Student: One acidic residue stands out on this target, an aspartate held by the binder from more than one side. The target is a GYD domain-containing protein from Chloroflexota, and its sequence is MMATYLVLVKMTGGGAGVDSEPMKDAIAGGAPKSRKLIEQHGGKLIEIYLTMGQFDGAAIVEFPDDLSCTQAMLAWSEFGVHTETLRAYPEEEWGAIAAGI
The starting binder, a 65-residue minibinder, is SNKSDFDLKDSKALDRLASIMRRVAAALGISVASAEMREIFVSHVKDVFSLELAEQIYDEVLKRA

Computed backbone of the complex, before any changes:
């Protein structure tokens, strides 16, 4: 059974040169590398977006548990990104969440 | 709360995290014991396991790294 997470991505450093080169690389081939990393940790990439504003990307991912998600996100920092991860619940799960509160 | 718990005695999980931390540190050219590595580790782990627990996990993982 897989858990769902919303992951917000920032390129680290936030500086001029770093932002320019990582953005170009993200556009050119970032999704395949991200999918491979996530799959190596037992996860599944559901959707990924290039974003503008406070974050440079966003992804919907699934993992079998919180530990595997954490391991994958930590491993992702190897490539010069920072992630902010939110455990997320698809709408069909909201009834059970409300009942368990 | 909506944050997961973590078993600080789970040697396999701690060893796996230590292996990942060594790889990240090597790729970034920093020490596993550096403040920079600690910030990277804690900032990513706290999203799921809370800040206090993330700091405790880092301390345990560092002993293995």
């Amino acid at each position: 059974m897989m858990a769902t997470y919303l992951v917000l991505v920032k390129m680290t450093g936030g500086g001029a040169g770093v932002d320019s080169e990582p953005m170009k690389d993200a556009i050119a081939g970032g999704a395949p590398k991200s999918r491979k990393l996530i799959e190596q940790h037992g996860g599944k990439l559901i959707e990924i977006y290039l974003t503008m504003g406070q974050f440079d990307g966003a992804a919907i991912v699934e993992f079998p548990d919180d530990l595997s998600c954490t391991q994958a996100m930590l491993a992702w920092s190897e490539f010069g990104v920072h992630t902010e991860t939110l455990r997320a619940y698809p709408e069909e799960e909201w009834g059970a969440i409300a009942a368990g509160i | 709360s909506n944050k997961s718990d973590f078993d600080l005695k789970d040697s396999k999980a701690l060893d796996r995290l230590a292996s990942i931390m060594r790889r990240v540190a090597a790729a970034l050219g920093i020490s596993v014991a550096s403040a920079e590595m600690r910030e990277i580790f804690v900032s990513h782990v706290k999203d799921v396991f809370s800040l206090e627990l993330a700091e405790q996990i880092y301390d345990e993982v560092l002993k293995r790294a």
Which aspartate is it, and what surrounds it?

Tutor: It is the target's Asp66, on a helix. In the starting model the binder's Ser4, in a loop, hydrogen-bonds to it, while Val48, near the end of the binder's helix 2, and Phe49, in the loop just after, pack against it. Further along, helix 1 of the binder lies over the target's Gln71, Leu74 and Glu78, and helix 2 reaches the strand residues His82 to Thr85. The structures are computed, and so is every verdict on whether a change raises, lowers or preserves binding; nothing here is measured, and whether any of these designs really binds is unknown.

Student: Start beside that aspartate, then. Is the Val48Tyr variant a poorer binder of the target than the best design so far, which is still the starting one?

Tutor: Yes, it is predicted to be poorer, so Val48 stays. Valine touches only the target's Asp66. Tyrosine reaches much further, to Tyr5, Asp66, Cys69, Thr70 and Thr85, with a hydrogen bond to Thr85, while the binder's Asp47 loses its contact with Glu84. The contact list doesn't explain the loss; perhaps the polar hydroxyl is costly to bury here.

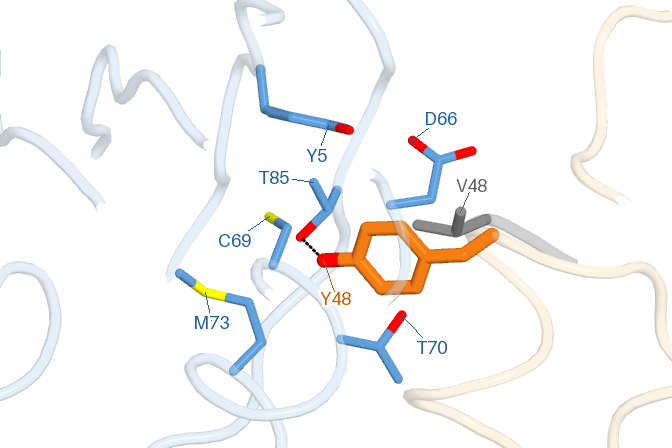
Close-up of Val48Tyr, with the old side chain in gray, the new one in orange and the target's Tyr5, Asp66, Cys69, Thr70, Met73 and Thr85 in blue. Each close-up shows one of several predicted models, with close polar atoms joined by dashes; the text goes by what most predictions agree on, which may be fewer bonds.

Student: The next step changes two residues on helix 2. What is the net effect on binding when the best design so far takes Phe41Trp + His44Thr?

Tutor: No net effect is predicted, and neither substitution is carried forward. Trp41 packs on the target's Leu74 just as Phe41 did. His44 had packed on His82 and Thr83 and hydrogen-bonded to Thr83, including its backbone; Thr44 gives that up and rests on Met73 and Leu74 instead. Perhaps the new nonpolar contacts make up for the lost polar ones, but the pair can't be separated.

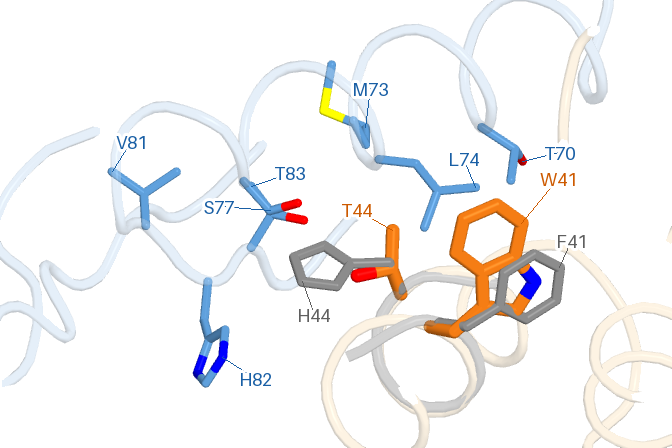
Close-up of Phe41Trp + His44Thr, with the target's Thr70, Met73, Leu74, Ser77, Val81, His82 and Thr83.

Student: Now helix 1. Does Leu17Glu + Leu28Ile improve the affinity of this binder for the target?

Tutor: No, affinity is predicted to drop, and by a large margin, so both leucines stay. Leu17 packs on the target's Gln71, whereas Leu28, towards the helix's end, only grazes Ser77 and Glu78. The variant's modelled pose is too uncertain to read new contacts from. Swapping a greasy side chain for a charged one at position 17 is the more drastic change, which makes it the likelier culprit, though the pair was tried only together.

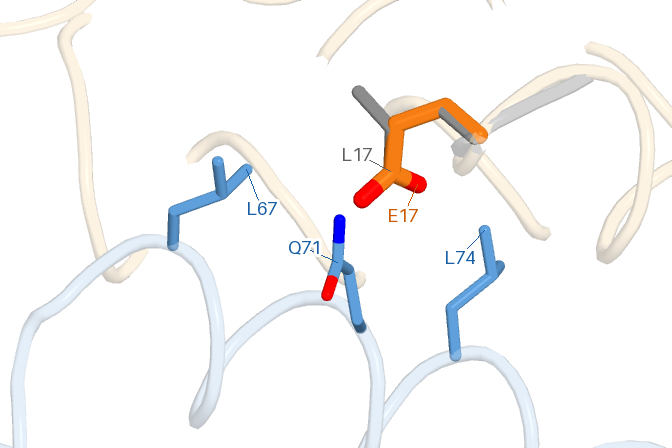
Close-up of Leu17Glu, the variant laid onto the earlier design's pose, with the target's Leu67, Gln71 and Leu74.

Student: Back to position 48, this time with a partner on helix 1. Is Arg23Ser + Val48Phe likely to gain or lose affinity for the target?

Tutor: Likely to gain, according to the prediction, so both substitutions are carried forward. Arg23 merely brushed the target's Glu78, while Ser23 hydrogen-bonds to it. Phe48 spreads from Asp66 alone to Tyr5, Cys69, Thr70, Met73 and Thr85 as well. A large nonpolar side chain plausibly suits that mixed, partly greasy patch, but the step doesn't show how much each substitution contributes.

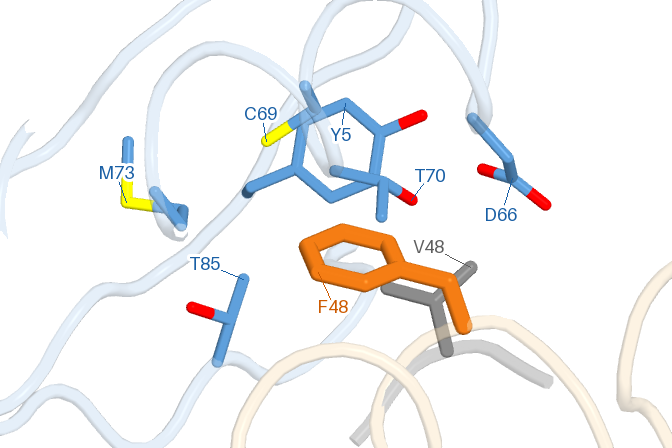
Close-up of Val48Phe, with the target's Tyr5, Asp66, Cys69, Thr70, Met73 and Thr85.

Student: So the best design so far carries Ser23 and Phe48. How would you rate Phe48Leu as a modification to its binding?

Tutor: Beneficial, most likely: the variant is predicted to bind better, and Leu48 replaces Phe48. Leucine still packs on the target's Tyr5, Asp66, Cys69 and Thr85, but lets go of Thr70 and Met73. Fewer contacts and a better verdict can go together; my inference is that the smaller nonpolar side chain fits the space with less strain. This substitution was made alone, so the gain is its own.

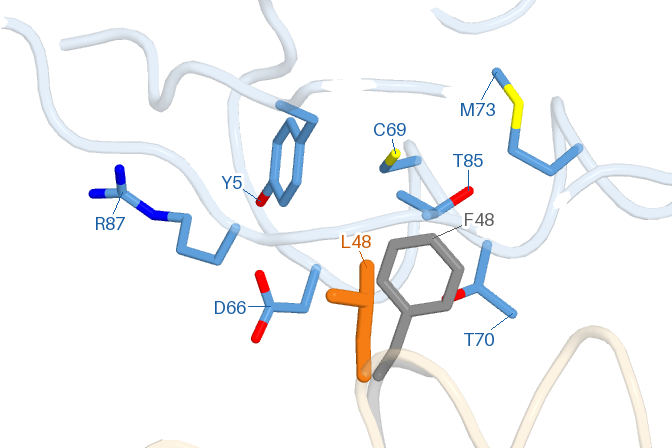
Close-up of Phe48Leu, with the target's Tyr5, Asp66, Cys69, Thr70, Met73, Thr85 and Arg87.

Student: Suppose phenylalanine returns there while helix 1 changes too. Does Leu28Tyr + Leu48Phe leave binding intact?

Tutor: Yes, essentially untouched by the prediction, so the best design so far keeps both leucines. Leu28 only skims the target's Gly14, Gly15 and Ser77. Tyr28 packs on the two glycines and Glu78 and hydrogen-bonds to the backbone of Ser77. Phe48 regains Thr70 and Met73, while the binder's Phe49 loses Leu67. Since the opposite change at 48 had just helped, Tyr28 may be offsetting a cost there, but it wasn't tested alone.

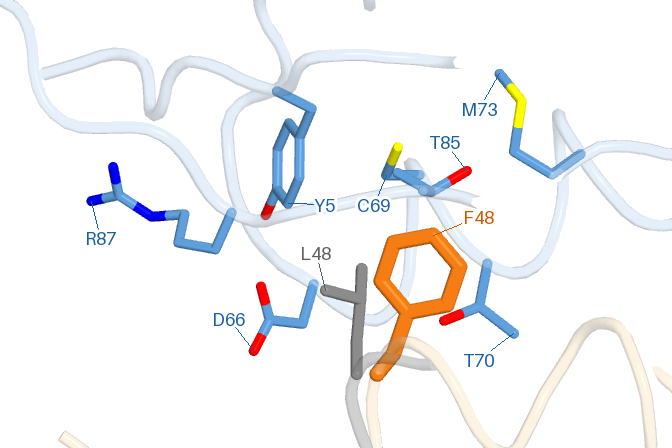
Close-up of Leu48Phe, with the target's Tyr5, Asp66, Cys69, Thr70, Met73, Thr85 and Arg87.

Student: Val45 is also on helix 2, one turn before Leu48. Is the Val45Ser variant a poorer binder than the best design so far?

Tutor: Yes, a poorer one is predicted, and Val45 is kept. Valine packs on the target's Thr70; serine hardly reaches it. His44 picks up a contact with Met73, which evidently doesn't compensate. The likely reason is simple: serine is smaller and more polar, so it covers less of the surface beside Thr70.

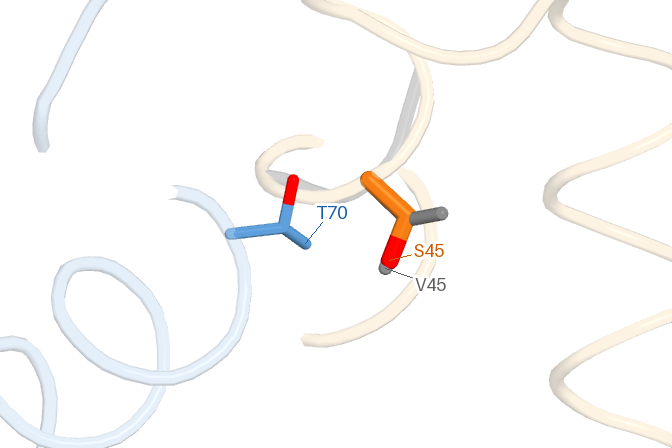
Close-up of Val45Ser, with the target's Thr70.

Student: What is the net effect on binding when the best design so far is altered by His44Tyr + Leu48Asn?

Tutor: A large net loss is predicted, and both substitutions are dropped. In the current design His44 packs on the target's Leu74, His82 and Thr83 and hydrogen-bonds to the backbone of Thr83, while Leu48 covers Tyr5, Asp66, Cys69 and Thr85. The altered model settles into no dependable pose, so its contacts can't be compared. Asparagine puts a polar amide where a nonpolar side chain has done well, a plausible cause, yet Tyr44 could share the blame.

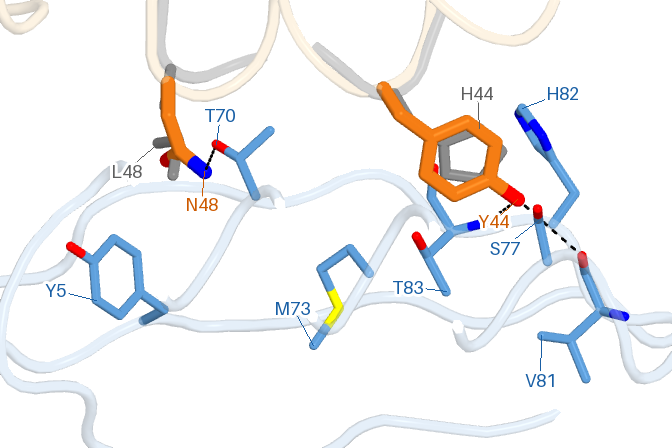
Close-up of His44Tyr + Leu48Asn, with the target's Tyr5, Thr70, Met73, Ser77, Val81, His82 and Thr83.

Student: Does Ala27Glu + Asp47Thr, one substitution on each helix, improve affinity for the target?

Tutor: No, affinity is predicted to drop, so Ala27 and Asp47 remain. Position 27 packs on the target's Glu78 before and after, but glutamate brings a negative charge up to another one. On helix 2, Asp47 packs on Glu84 and Thr85 and hydrogen-bonds to the backbone of Thr85; Thr47 keeps only the packing on Thr85. Like charges at one site and a lost hydrogen bond at the other could each contribute, and the step can't apportion them.

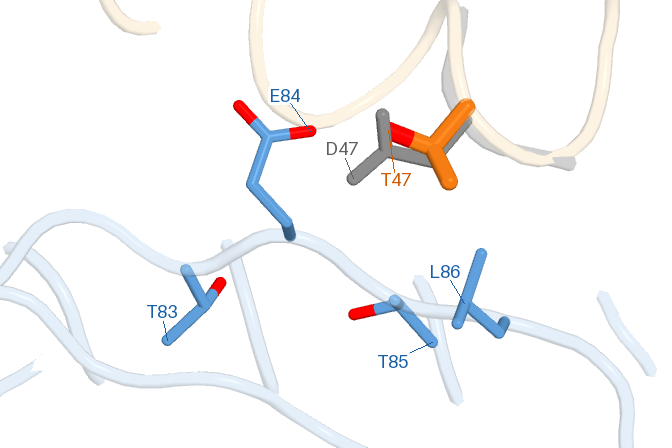
Close-up of Asp47Thr, with the target's Thr83, Glu84, Thr85 and Leu86.

Student: Leu28 again, now by itself. Is the Leu28Met variant likely to gain or lose affinity?

Tutor: Likely neither; affinity is predicted to hold, and Leu28 stays. Leucine makes only slight contact with the target's Gly14, Gly15 and Ser77, and methionine makes no steady contact at all. Both are flexible nonpolar side chains at the rim of the interface, so there was probably little to lose.

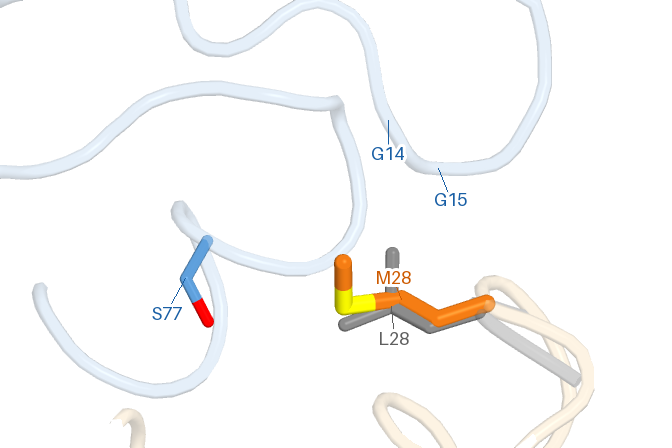
Close-up of Leu28Met, with the target's Gly14, Gly15 and Ser77.

Student: Next come two phenylalanines, one on helix 2 and one in the loop after it. How do you rate Phe41Tyr + Phe49Asn?

Tutor: Harmful, most likely, and severely so in the prediction; both phenylalanines are kept. Phe41 packs on the target's Leu74, and Phe49 on Asp66, Leu67 and Thr70. With the variant, the model no longer commits to a binding pose. Replacing the aromatic ring at 49 with a small polar amide is the harsher change and may well dominate, but this step alone can't prove it.

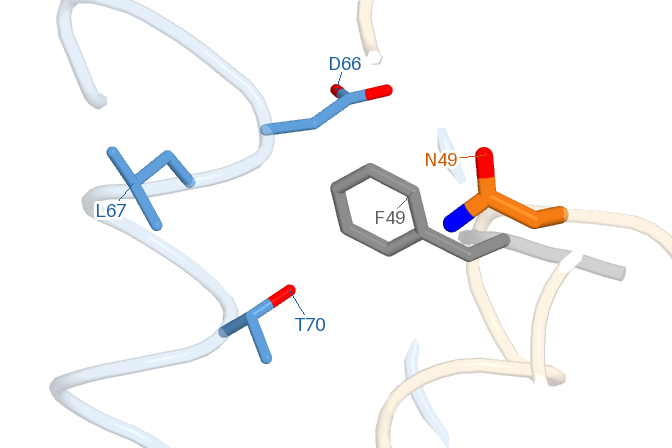
Close-up of Phe49Asn, with the target's Asp66, Leu67 and Thr70.

Student: Does Ser23Ala + Val24Gln, a neighbouring pair on helix 1, leave binding intact?

Tutor: No, it is predicted to impair binding, so Ser23 and Val24 stay. Ser23's hydrogen bond to the target's Glu78 disappears, leaving Ala23 with a glancing touch. Gln24 still packs on Glu78 and adds a hydrogen bond to Ser77, and His44 now meets Ser77 too. The new polar contact doesn't rescue the design. Losing the serine's bond may matter, as may swapping a nonpolar valine for a polar side chain; the two aren't separated.

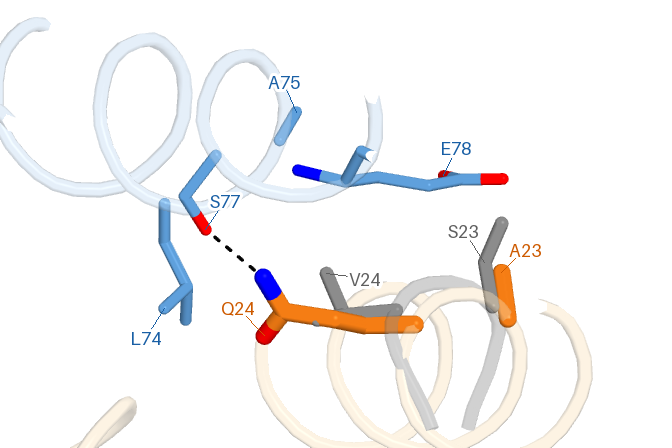
Close-up of Ser23Ala + Val24Gln, with the target's Leu74, Ala75, Ser77 and Glu78.

Student: Ala27 faces that same glutamate. Is Ala27His a poorer binder than the best design so far?

Tutor: No, an equivalent one by prediction, and Ala27 is retained. Alanine packs on the target's Glu78; histidine does too, and adds a hydrogen bond. That extra bond brings no predicted gain, perhaps because the pairing costs as much as it returns at a water-exposed edge. The position does seem to accept a larger side chain.

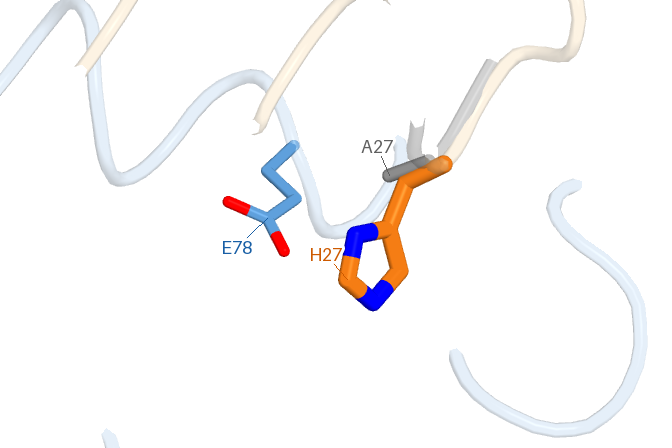
Close-up of Ala27His, with the target's Glu78.

Student: What is the net effect of Phe6Met, in the binder's loop before helix 1?

Tutor: No net effect is predicted, and Phe6 stays. Phenylalanine packs on the target's Leu67, while methionine scarcely meets it. Both are nonpolar, and this single contact probably contributes little.

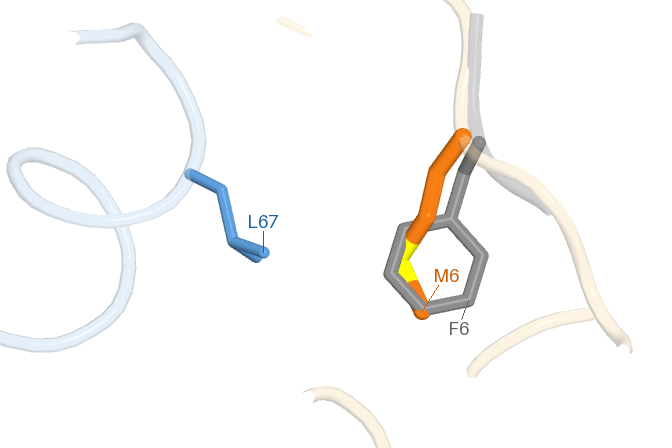
Close-up of Phe6Met, with the target's Leu67.

Student: The same exchange can be made at the other loop phenylalanine. Does Phe49Met improve affinity?

Tutor: No, a large drop is predicted, and Phe49 is kept. It packs on the target's Asp66, Leu67 and Thr70, and with methionine the modelled pose becomes unreliable. Since methionine is also nonpolar, greasiness alone seems insufficient; the flat, rigid aromatic ring is probably what this spot needs. Here the substitution stands alone, so the loss belongs to position 49.

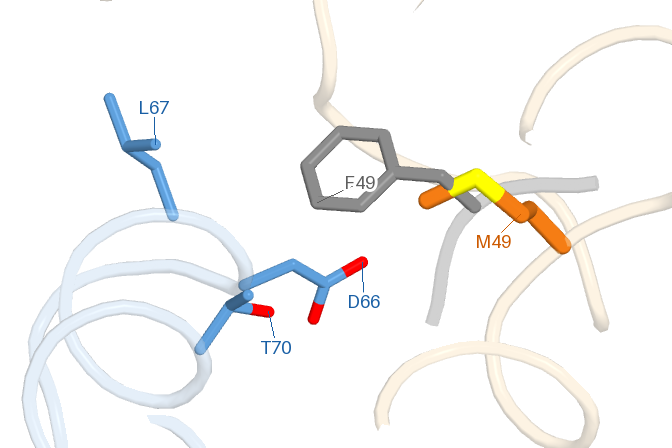
Close-up of Phe49Met, with the target's Asp66, Leu67 and Thr70.

Student: Arg16 sits on helix 1 over Gln71. Is Arg16Ile likely to gain or lose affinity?

Tutor: Likely neither, as predicted, so Arg16 stays. Arginine packs on the target's Gln71 and hydrogen-bonds to it; isoleucine keeps the packing and loses the bond. The nonpolar contact may be making up the difference.

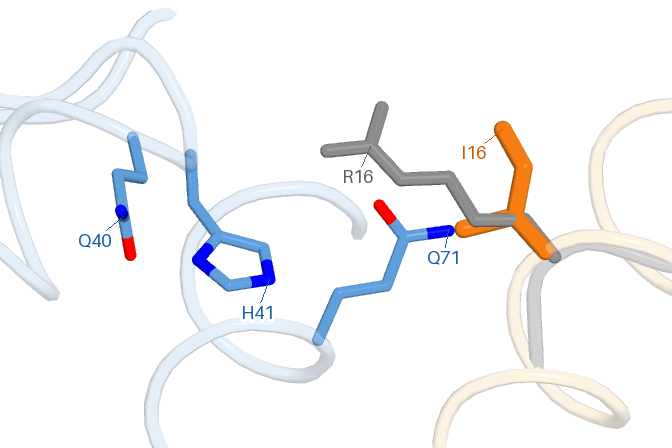
Close-up of Arg16Ile, with the target's Gln40, His41 and Gln71.

Student: Which design finishes on top?

Tutor: The one with Arg23Ser and Val48Leu relative to the start. It is predicted to be far better than the starting design, with a confident modelled interface. Its sequence is SNKSDFDLKDSKALDRLASIMRSVAAALGISVASAEMREIFVSHVKDLFSLELAEQIYDEVLKRA

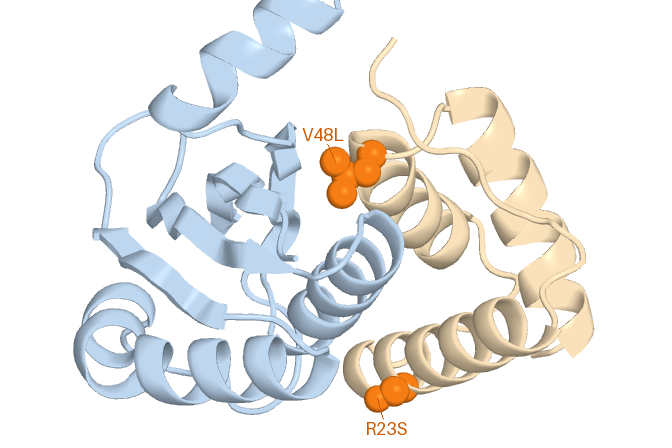
The whole final complex, target in pale blue and binder in pale orange, with the side chains that differ from the start shown as orange spheres.

Student: What, then, does this target want from a binder?

Tutor: The predictions favor a nonpolar core on the binder around the target's Asp66, Leu67, Cys69 and Thr70. Position 49 needs phenylalanine: methionine alone was heavily penalized, and asparagine failed in a pair. Position 48 wants a mid-sized nonpolar side chain. Leucine beat phenylalanine directly, tyrosine fell below valine, and asparagine was part of a severe failure. Position 45 should stay valine rather than serine.

Along helix 1, keep Leu17 nonpolar, since glutamate there was in a pair that failed badly. Facing the target's Glu78, Ser23 looks useful, though it was gained and lost only alongside other substitutions. Position 27 takes alanine or histidine, and a second negative charge there is best avoided, with the caveat that glutamate was tried only with Asp47Thr. That same pair makes Asp47, with its hydrogen bond to the backbone of Thr85, worth keeping.

Other places are forgiving: Phe6 to methionine, Arg16 to isoleucine and Leu28 to methionine all came out level. His44 is less clear, as threonine was tolerated beside Trp41, while tyrosine appeared in a failing pair. The broader lesson is that counting contacts misleads: Tyr48 gained several and was predicted worse, while Leu48 gave some up and was predicted better.